# Designing a minibinder against a Bombyx exonuclease domain-containing protein

Our target is an exonuclease domain-containing protein from Bombyx, or possibly one domain of it.

Target sequence: MADAVSIDCKSIGVESSEGIRNYPASVAIVNEDKICVYNAVINPRNLQISDYRTRFHGIQAQDLSRGLHIKVVRQAVSRILKNCLLVGYDVSRSLRLLGLGHPEDNIRDVSTYHLYTRYKKYNPTLRQLTRSYLSRGLEAPRTAVKDATAAMDLYLKVAEFWEEELLNETDSSECDEDSYYTD

Starting binder: MLPERLRAAARELIREGVLPPSPETDAAIEEGVEAVLARGLRNPEDADNALQDDVLDYYHERINPRVRLPRR

Folding the sequences together gives this model.
């Protein structure tokens, strides 16, 4: 079993020729022991910021100006994620913000896991999941470290069951039918 | 592969604003050039890509002692 890490990426709004787009402002990576193994703020440099979103994640303009170039951060994250089981809440969004990919078989996105989404009109927020399944609030500011940590805890709560489901699917995805069908 | 060509390629990171002009950047460039030469890469594009990746990683580790990036 590959080592599991949880990622979260916070964003700001920047202007572009196609309107307002999301741009990464910070990223955090947390391991299975909930230790932060990577945390960085990204400098948007010459982009025109339309919304700092400080009210959500607490990142201020001065934090961004002291941040690292996105190429430095992307390279580091790419190295850390290699060969890892990638956990998170809305992982595809974090990857898209950073311009990174990851093998789908090695992604564990708690935002869409069936035990967390069934019987619900729409996918629950991380705050709702944390309250319902961890009996904790998610207090402002919603930092990347906090959210990555919460997503890891949510994964760990169901990990044994989730991983067993996938092993059964791989070994015999039609085990109730295929095991005694010929041809 | 000439060391001076590799240094010039890596210094483009400074000109583009990816890395600041600093002793940490200079050290990262020297470490990266040494590492690329040791690999014996024949394709200049492959060598430049490896150099860029190495220099970014070495720089990051030098400015933040808590960062430990996995080796290639």
């Amino acid at each position: 079993m590959a080592d599991a890490v949880s990622i979260d990426c916070k964003s700001i709004g920047v202007e572009s020729s196609e309107g307002i787009r999301n741009y990464p402002a910070s990223v955090a990576i947390v391991n299975e022991d909930k230790i932060c193994v990577y945390n960085a703020v990204i400098n948007p440099r010459n982009l025109q910021i339309s919304d700092y979103r400080t009210r959500f994640h607490g990142i201020q303009a001065q934090d961004l100006s002291r941040g690292l170039h996105i190429k430095v951060v992307r390279q580091a994250v790419s190295r850390i994620l290699k060969n890892c089981l990638l956990v998170g809440y809305d992982v595809s969004r974090s990857l898209r913000l950073l311009g990174l990919g990851h093998p789908e078989d090695n992604i564990r996105d708690v935002s869409t896991y069936h035990l967390y989404t069934r019987y619900k009109k729409y996918n629950p927020t991380l705050r709702q999941l944390t309250r319902s399944y961890l009996s904790r609030g998610l207090e402002a500011p919603r930092t990347a470290v906090k959210d990555a940590t919460a997503a890891m805890d949510l994964y760990l709560k169901v990990a044994e069951f989730w991983e067993e489901e996938l092993l059964n699917e791989t070994d015999s995805s039609e085990c109730d039918e295929d095991s005694y069908y010929t041809d | 592969m000439l060391p001076e060509r590799l240094r010039a390629a890596a210094r483009e990171l400074i000109r583009e604003g990816v890395l600041p002009p600093s002793p940490e950047t200079d050290a990262a460039i020297e470490e990266g050039v040494e590492a690329v030469l040791a690999r014996g890469l024949r394709n200049p594009e492959d060598a430049d890509n490896a150099l860029q990746d190495d220099v970014l990683d070495y720089y990051h580790e030098r400015i933040n002692p808590r960062v430990r990036l996995p080796r290639r």

Every structure and outcome here is a prediction about the interface, and none has been checked by experiment.

## Round 1: A35→R

We begin with A35→R, in the binder's second helix, where alanine has no lasting contact with the target. The variant ranks far worse than the start and cannot be placed reliably on the target. Lost contacts don't explain this, though a long, charged side chain may disturb the binder's own fold.

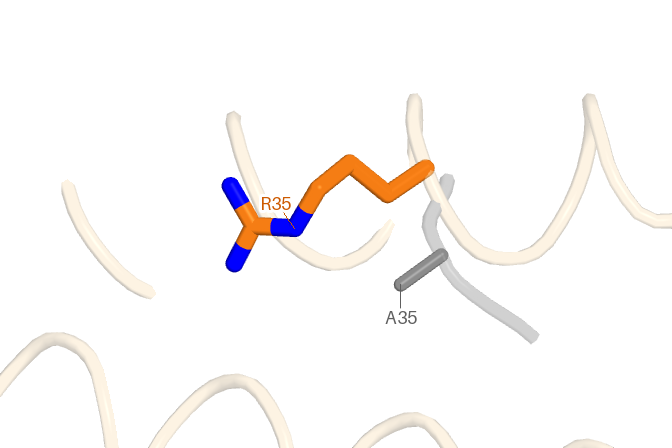
A35→R, with the old side chain gray and the new one orange; target residues, blue in other close-ups, are too distant to appear. In every panel, a dashed line is a polar contact in that particular model; the description keeps to bonds found in a majority of the models.

## Round 2: V67→T

Next comes V67→T, in the binder's tail loop, where valine grazes target Y38. The calculation strongly disfavors it and finds no convincing binding mode. Threonine is about the size of valine, so its polar hydroxyl is the likely problem.

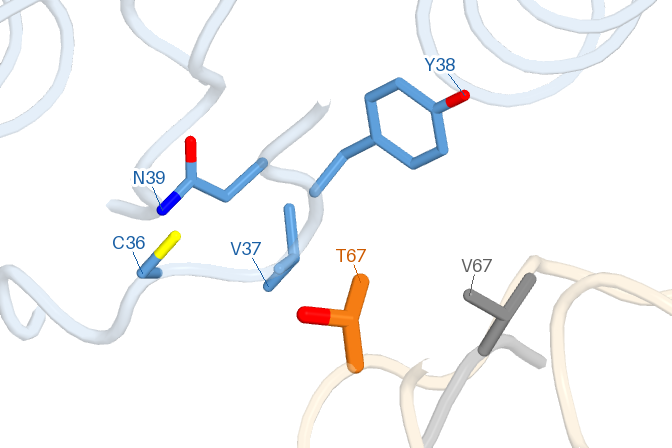
V67→T beside target C36, V37, Y38 and N39.

## Round 3: L69→M

Further along the tail, L69→M changes a leucine resting against target A76 and I80. This is predicted to weaken binding sharply, and the binder's placement becomes uncertain. Both side chains are hydrophobic, which suggests that leucine's branched shape matters too.

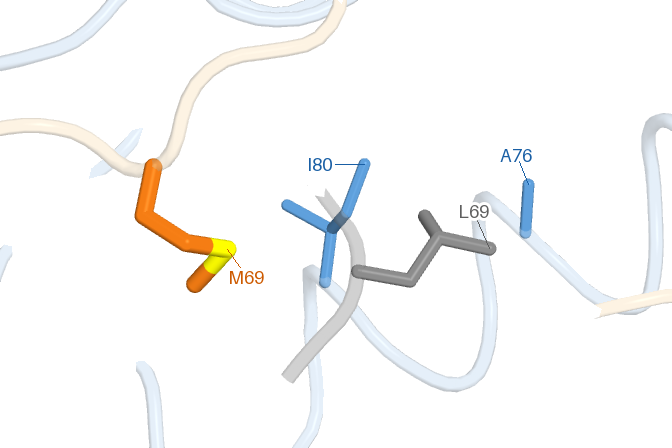
L69→M, overlaid on the earlier pose, with target A76 and I80.

## Round 4: D57→N

Now consider D57→N in the binder's third helix. The aspartate lies against target Q75, hydrogen bonds to it, and forms a salt bridge with target R79. The mutation ranks better, giving us a new running best.

N57 simply leans on R79, without either polar interaction, and binder R72 eases away from that arginine. Separating positive charges may help, but the contacts don't clearly account for the gain.

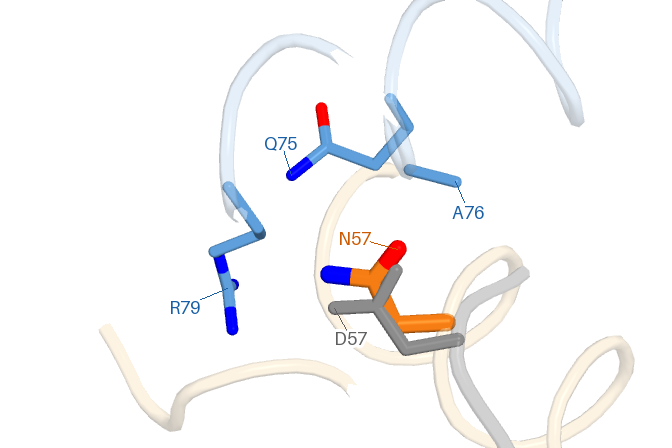
D57→N with target Q75, A76 and R79.

## Round 5: L19→D, D53→Q and R72→E

Here L19→D, D53→Q and R72→E arrive together. The binder's loop residues L19 and R72 brush target V72 and R79, respectively, while D53 in its third helix meets target Q75. The combination ranks far worse than the running best, and no dependable complex emerges. Putting a charge near hydrophobic V72 could be costly, but we cannot separate the three effects.

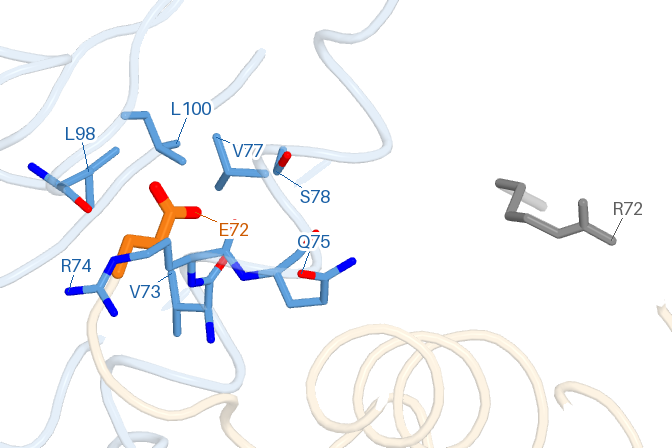
R72→E, overlaid on the earlier pose, with target residues including R74, Q75 and S78.

## Round 6: V18→I, L69→E and P70→K

This round combines three loop mutations: V18→I, L69→E and P70→K. Binder V18 sits against target H69 and K71, and L69 against target A76 and I80. P70 contacts target R79 and I80, with a backbone hydrogen bond to R79.

The set is heavily disfavored by the calculation, which cannot settle on a pose. Plausibly, charged side chains suit the surface around I80 poorly, although no single mutation is isolated.

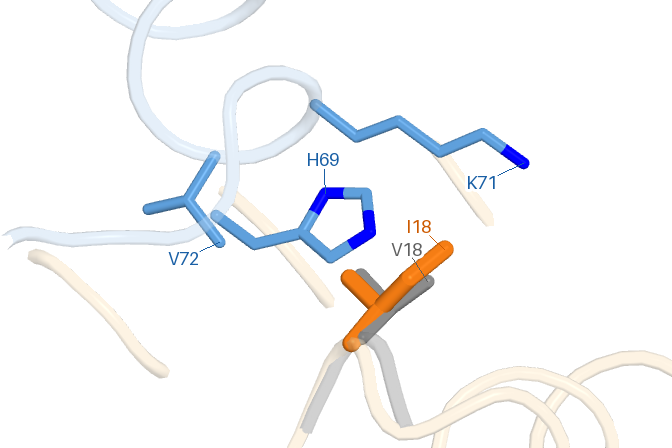
V18→I, overlaid on the earlier pose, with target H69, K71 and V72.

## Round 7: L69→P

What about L69→P, at the leucine covering target A76 and I80? It ranks far worse, leaving no trustworthy docked arrangement. Proline has less reach and restricts the backbone, and either could unseat the tail.

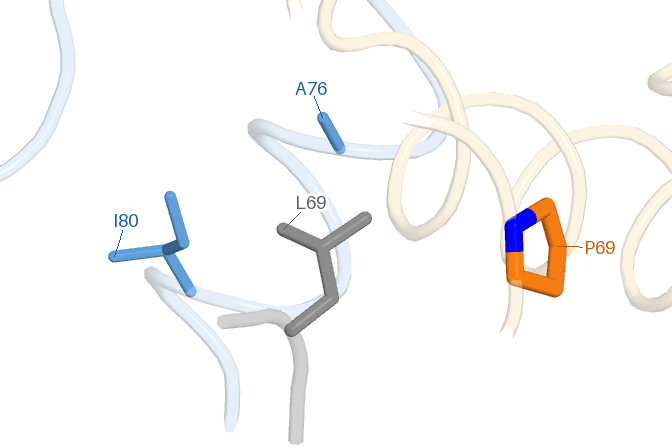
L69→P, overlaid on the earlier pose, with target A76 and I80.

## Round 8: Q52→W, D53→N and P70→S

Now take Q52→W, D53→N and P70→S. In the binder's third helix, Q52 skims target K71 and D53 touches target Q75. P70 still rests on target R79 and I80, its backbone hydrogen bonded to R79.

Predicted binding weakens greatly, and the binder finds no clear position. Tryptophan's bulk or a more flexible tail might be responsible.

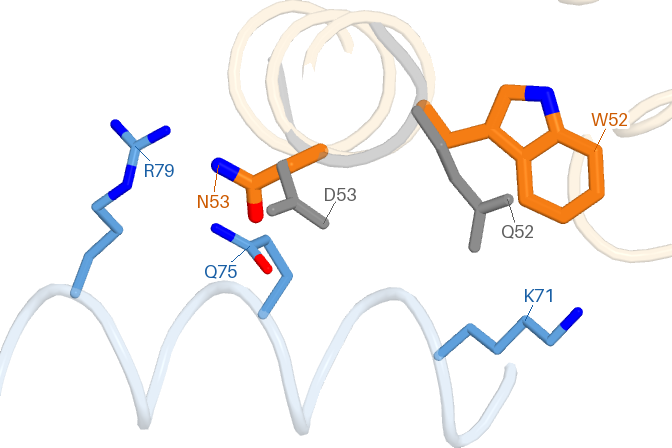
D53→N and Q52→W, overlaid on the earlier pose, with target K71, Q75 and R79.

## Round 9: Q52→E, N57→D and H60→I

Q52→E, N57→D and H60→I all fall in the binder's third helix. Going in, Q52 lightly touches target K71, N57 leans on target R79, and H60 contacts target Y38, L68 and V72. The calculation favors this set, and it becomes the running best.

E52 forms a salt bridge with K71. D57, reversing round 4, recovers its salt bridge with R79 and its hydrogen bond to target Q75. I60 settles against V72, Q75 and A76 on the target helix.

The neighbors shift as well. Binder Y59, I63 and V67 pick up target V72, L68 and I80, respectively, while binder D53, L56 and L69 let go of target Q75, K71 and A76. Matched charges flanking a hydrophobic center probably explain the gain, but the credit belongs to the whole set.

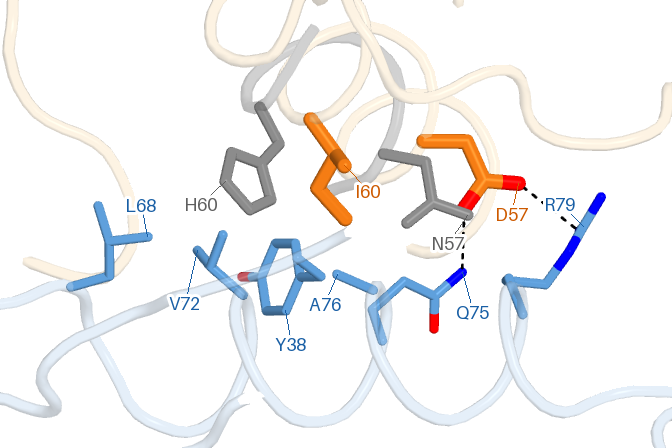
H60→I and N57→D with target Y38, L68, V72, Q75, A76 and R79.

## Round 10: L69→P

L69→P returns on this new background, where the leucine lies against target R79. Again it ranks far worse. Proline scarcely reaches R79, and a new contact between binder V67 and target Y38 doesn't compensate. The tail seems to need leucine's shape in both settings.

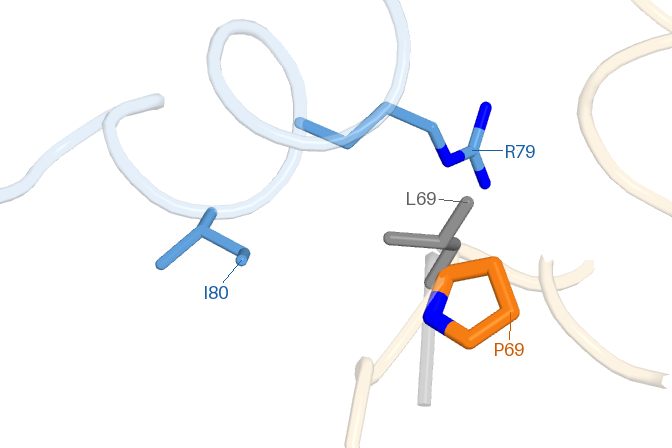
L69→P with target R79 and I80.

## Round 11: V67→L

V67→L lengthens a tail residue that now touches target I80. The prediction is for much weaker binding.

L67 reaches target Y38 and I80, and its backbone hydrogen bonds to target R79. That arginine also gains packing from binder D57 and a salt bridge with binder E61. However, binder I60 loses target V72, and P70 loses both its packing and its hydrogen bond with R79. The larger side chain apparently displaces interactions worth more than those it adds.

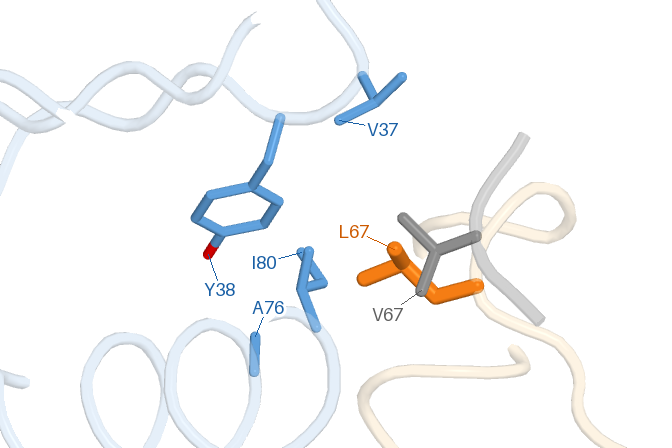
V67→L with target V37, Y38, A76 and I80.

## Round 12: P70→E

With P70→E, we change the tail proline that holds target R79 through packing and a backbone hydrogen bond. The variant ranks worse. Glutamate makes no salt bridge with R79 and only brushes target K82 and N83. Proline's rigidity may be what presents the backbone to the arginine.

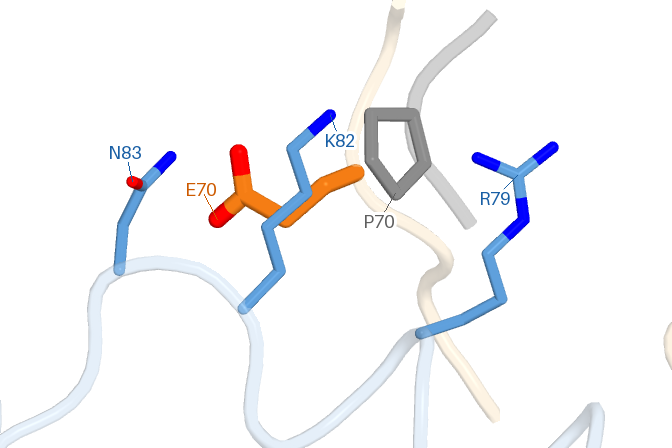
P70→E with target R79, K82 and N83.

## Round 13: R71→W

Next door, R71→W replaces an arginine in glancing contact with target R79. It is disfavored by the calculation. Tryptophan finds no stable partner, and binder P70 loses its hydrogen bond to R79, so the cost probably comes from disturbing a neighbor.

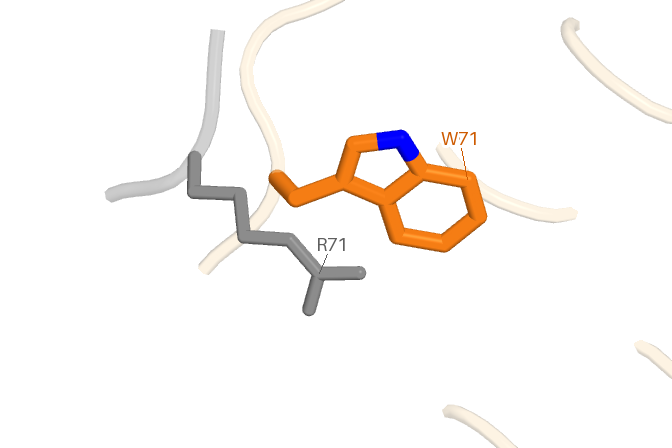
R71→W, with no target residue near enough to draw.

## Round 14: A28→I

Back in the binder's second helix, A28→I enlarges a residue with no persistent target contact. This ranks better and is carried forward as the running best.

Isoleucine doesn't engage the target either. Elsewhere, binder V67 moves from target I80 to Y38, and binder G17 loses its backbone hydrogen bond to target R45. These changes offer no obvious explanation; better packing within the binder is one possibility.

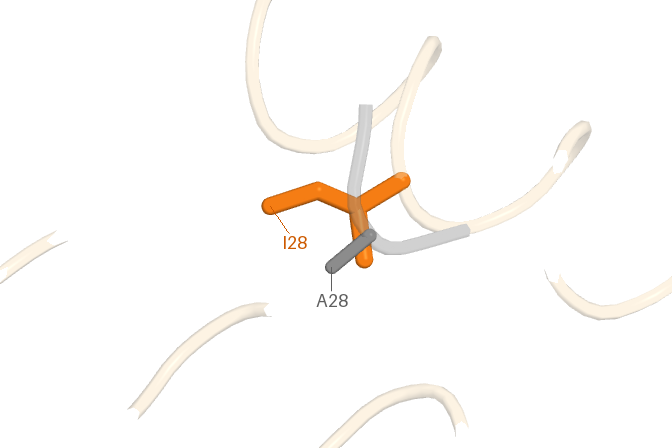
A28→I, with no target residue close enough to show.

## Round 15: V18→I, L56→V and Y59→F

V18→I, L56→V and Y59→F each swap in a related side chain. Binder loop residue V18 touches target H69 and K71, while L56 and Y59 in the third helix meet target Q75 and V72, respectively.

Together they rank far worse, with no credible bound structure. Exact shape may matter here. Notice that V18→I has now appeared in two losing combinations without being tested alone.

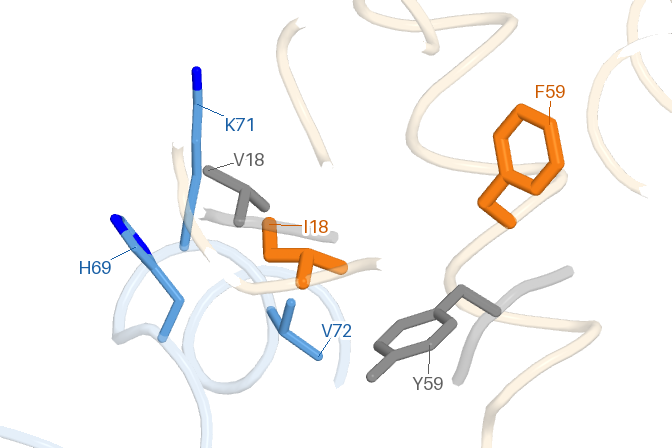
V18→I and Y59→F, overlaid on the earlier pose, with target H69, K71 and V72.

## Round 16: V67→F

V67→F puts an aromatic ring where the tail's valine rests on target Y38. Binding is predicted to weaken. Phenylalanine keeps Y38 and adds target I80, so contacts alone don't explain the drop. Taken with threonine and leucine, it suggests that this position prefers something both small and nonpolar.

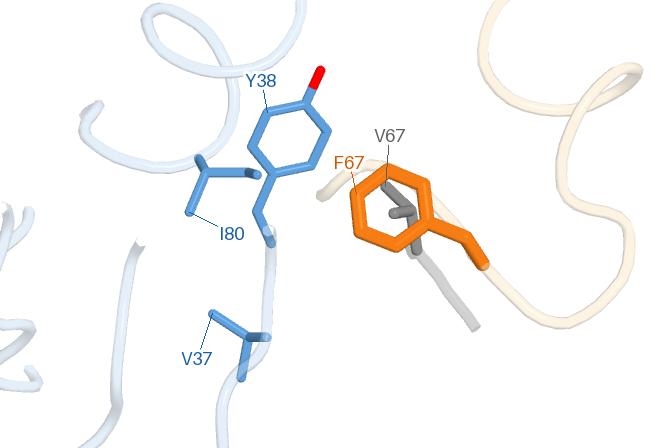
V67→F with target V37, Y38 and I80.

## Round 17: A35→R, V67→F and L69→P

This round joins A35→R, V67→F and L69→P. A35, in the binder's second helix, has no regular target partner; in the tail, V67 contacts target Y38, and L69 contacts target R79 and I80. The calculation strongly disfavors the trio.

Neither R35 nor F67 holds on to the target, and P69 keeps only R79. Each mutation ranks lower on its own too, and together they appear to loosen the tail.

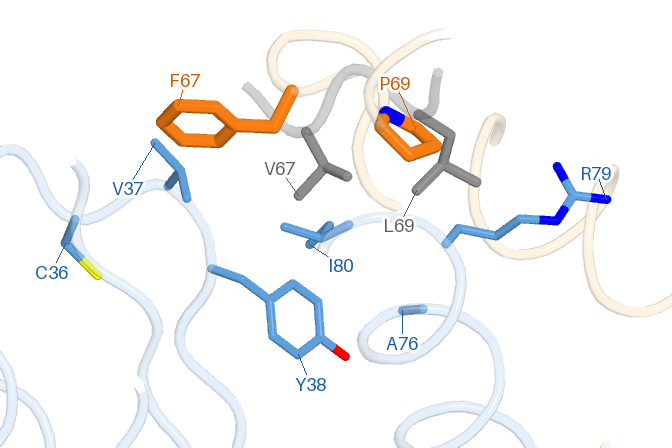
V67→F and L69→P with target residues including Y38, A76, R79 and I80.

## What this target wants from a binder

The overall best is the design from round 14, carrying A28→I, Q52→E and H60→I, with D57 restored. It ranks far better than the start, and its interface is predicted with confidence.

Final binder: MLPERLRAAARELIREGVLPPSPETDAIIEEGVEAVLARGLRNPEDADNALEDDVLDYYIERINPRVRLPRR

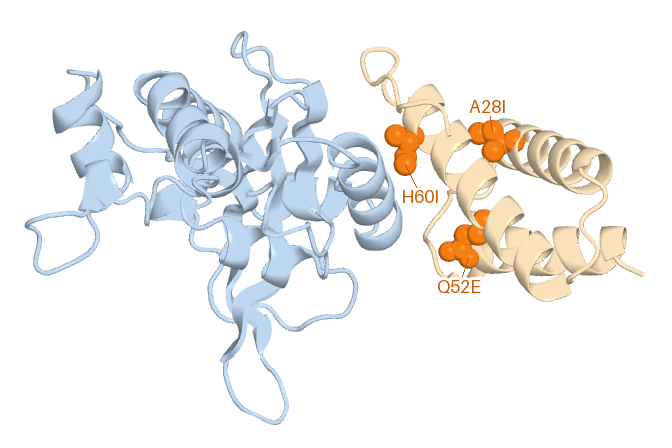
The final complex, with the target pale blue, the binder pale orange and the side chains that differ from the start as orange spheres.

The predictions favor a binder helix with acidic side chains flanking a hydrophobic center. Binder E52 pairs with target K71, and D57 with target Q75 and R79, although asparagine at 57 ranks better in an earlier setting. Binder L56, Y59, I60 and I63 cover target L68, V72, Q75 and A76.

To one side, binder E16 forms a salt bridge with target K71 and a backbone hydrogen bond to target R45, while nonpolar V18 fits against target H69 and K71. Away from the interface, the calculation prefers isoleucine to alanine at binder position 28, and alanine to arginine at 35.

In the tail, the predictions favor a compact valine at 67 against target Y38, then leucine at 69 and proline at 70 against target R79 and I80. They disfavor polar or larger residues at 67, the tested replacements for L69 and P70, and a bulky ring at 71. Above all, they favor keeping the tail's fit, including P70's backbone hydrogen bond to R79, over simply adding contacts.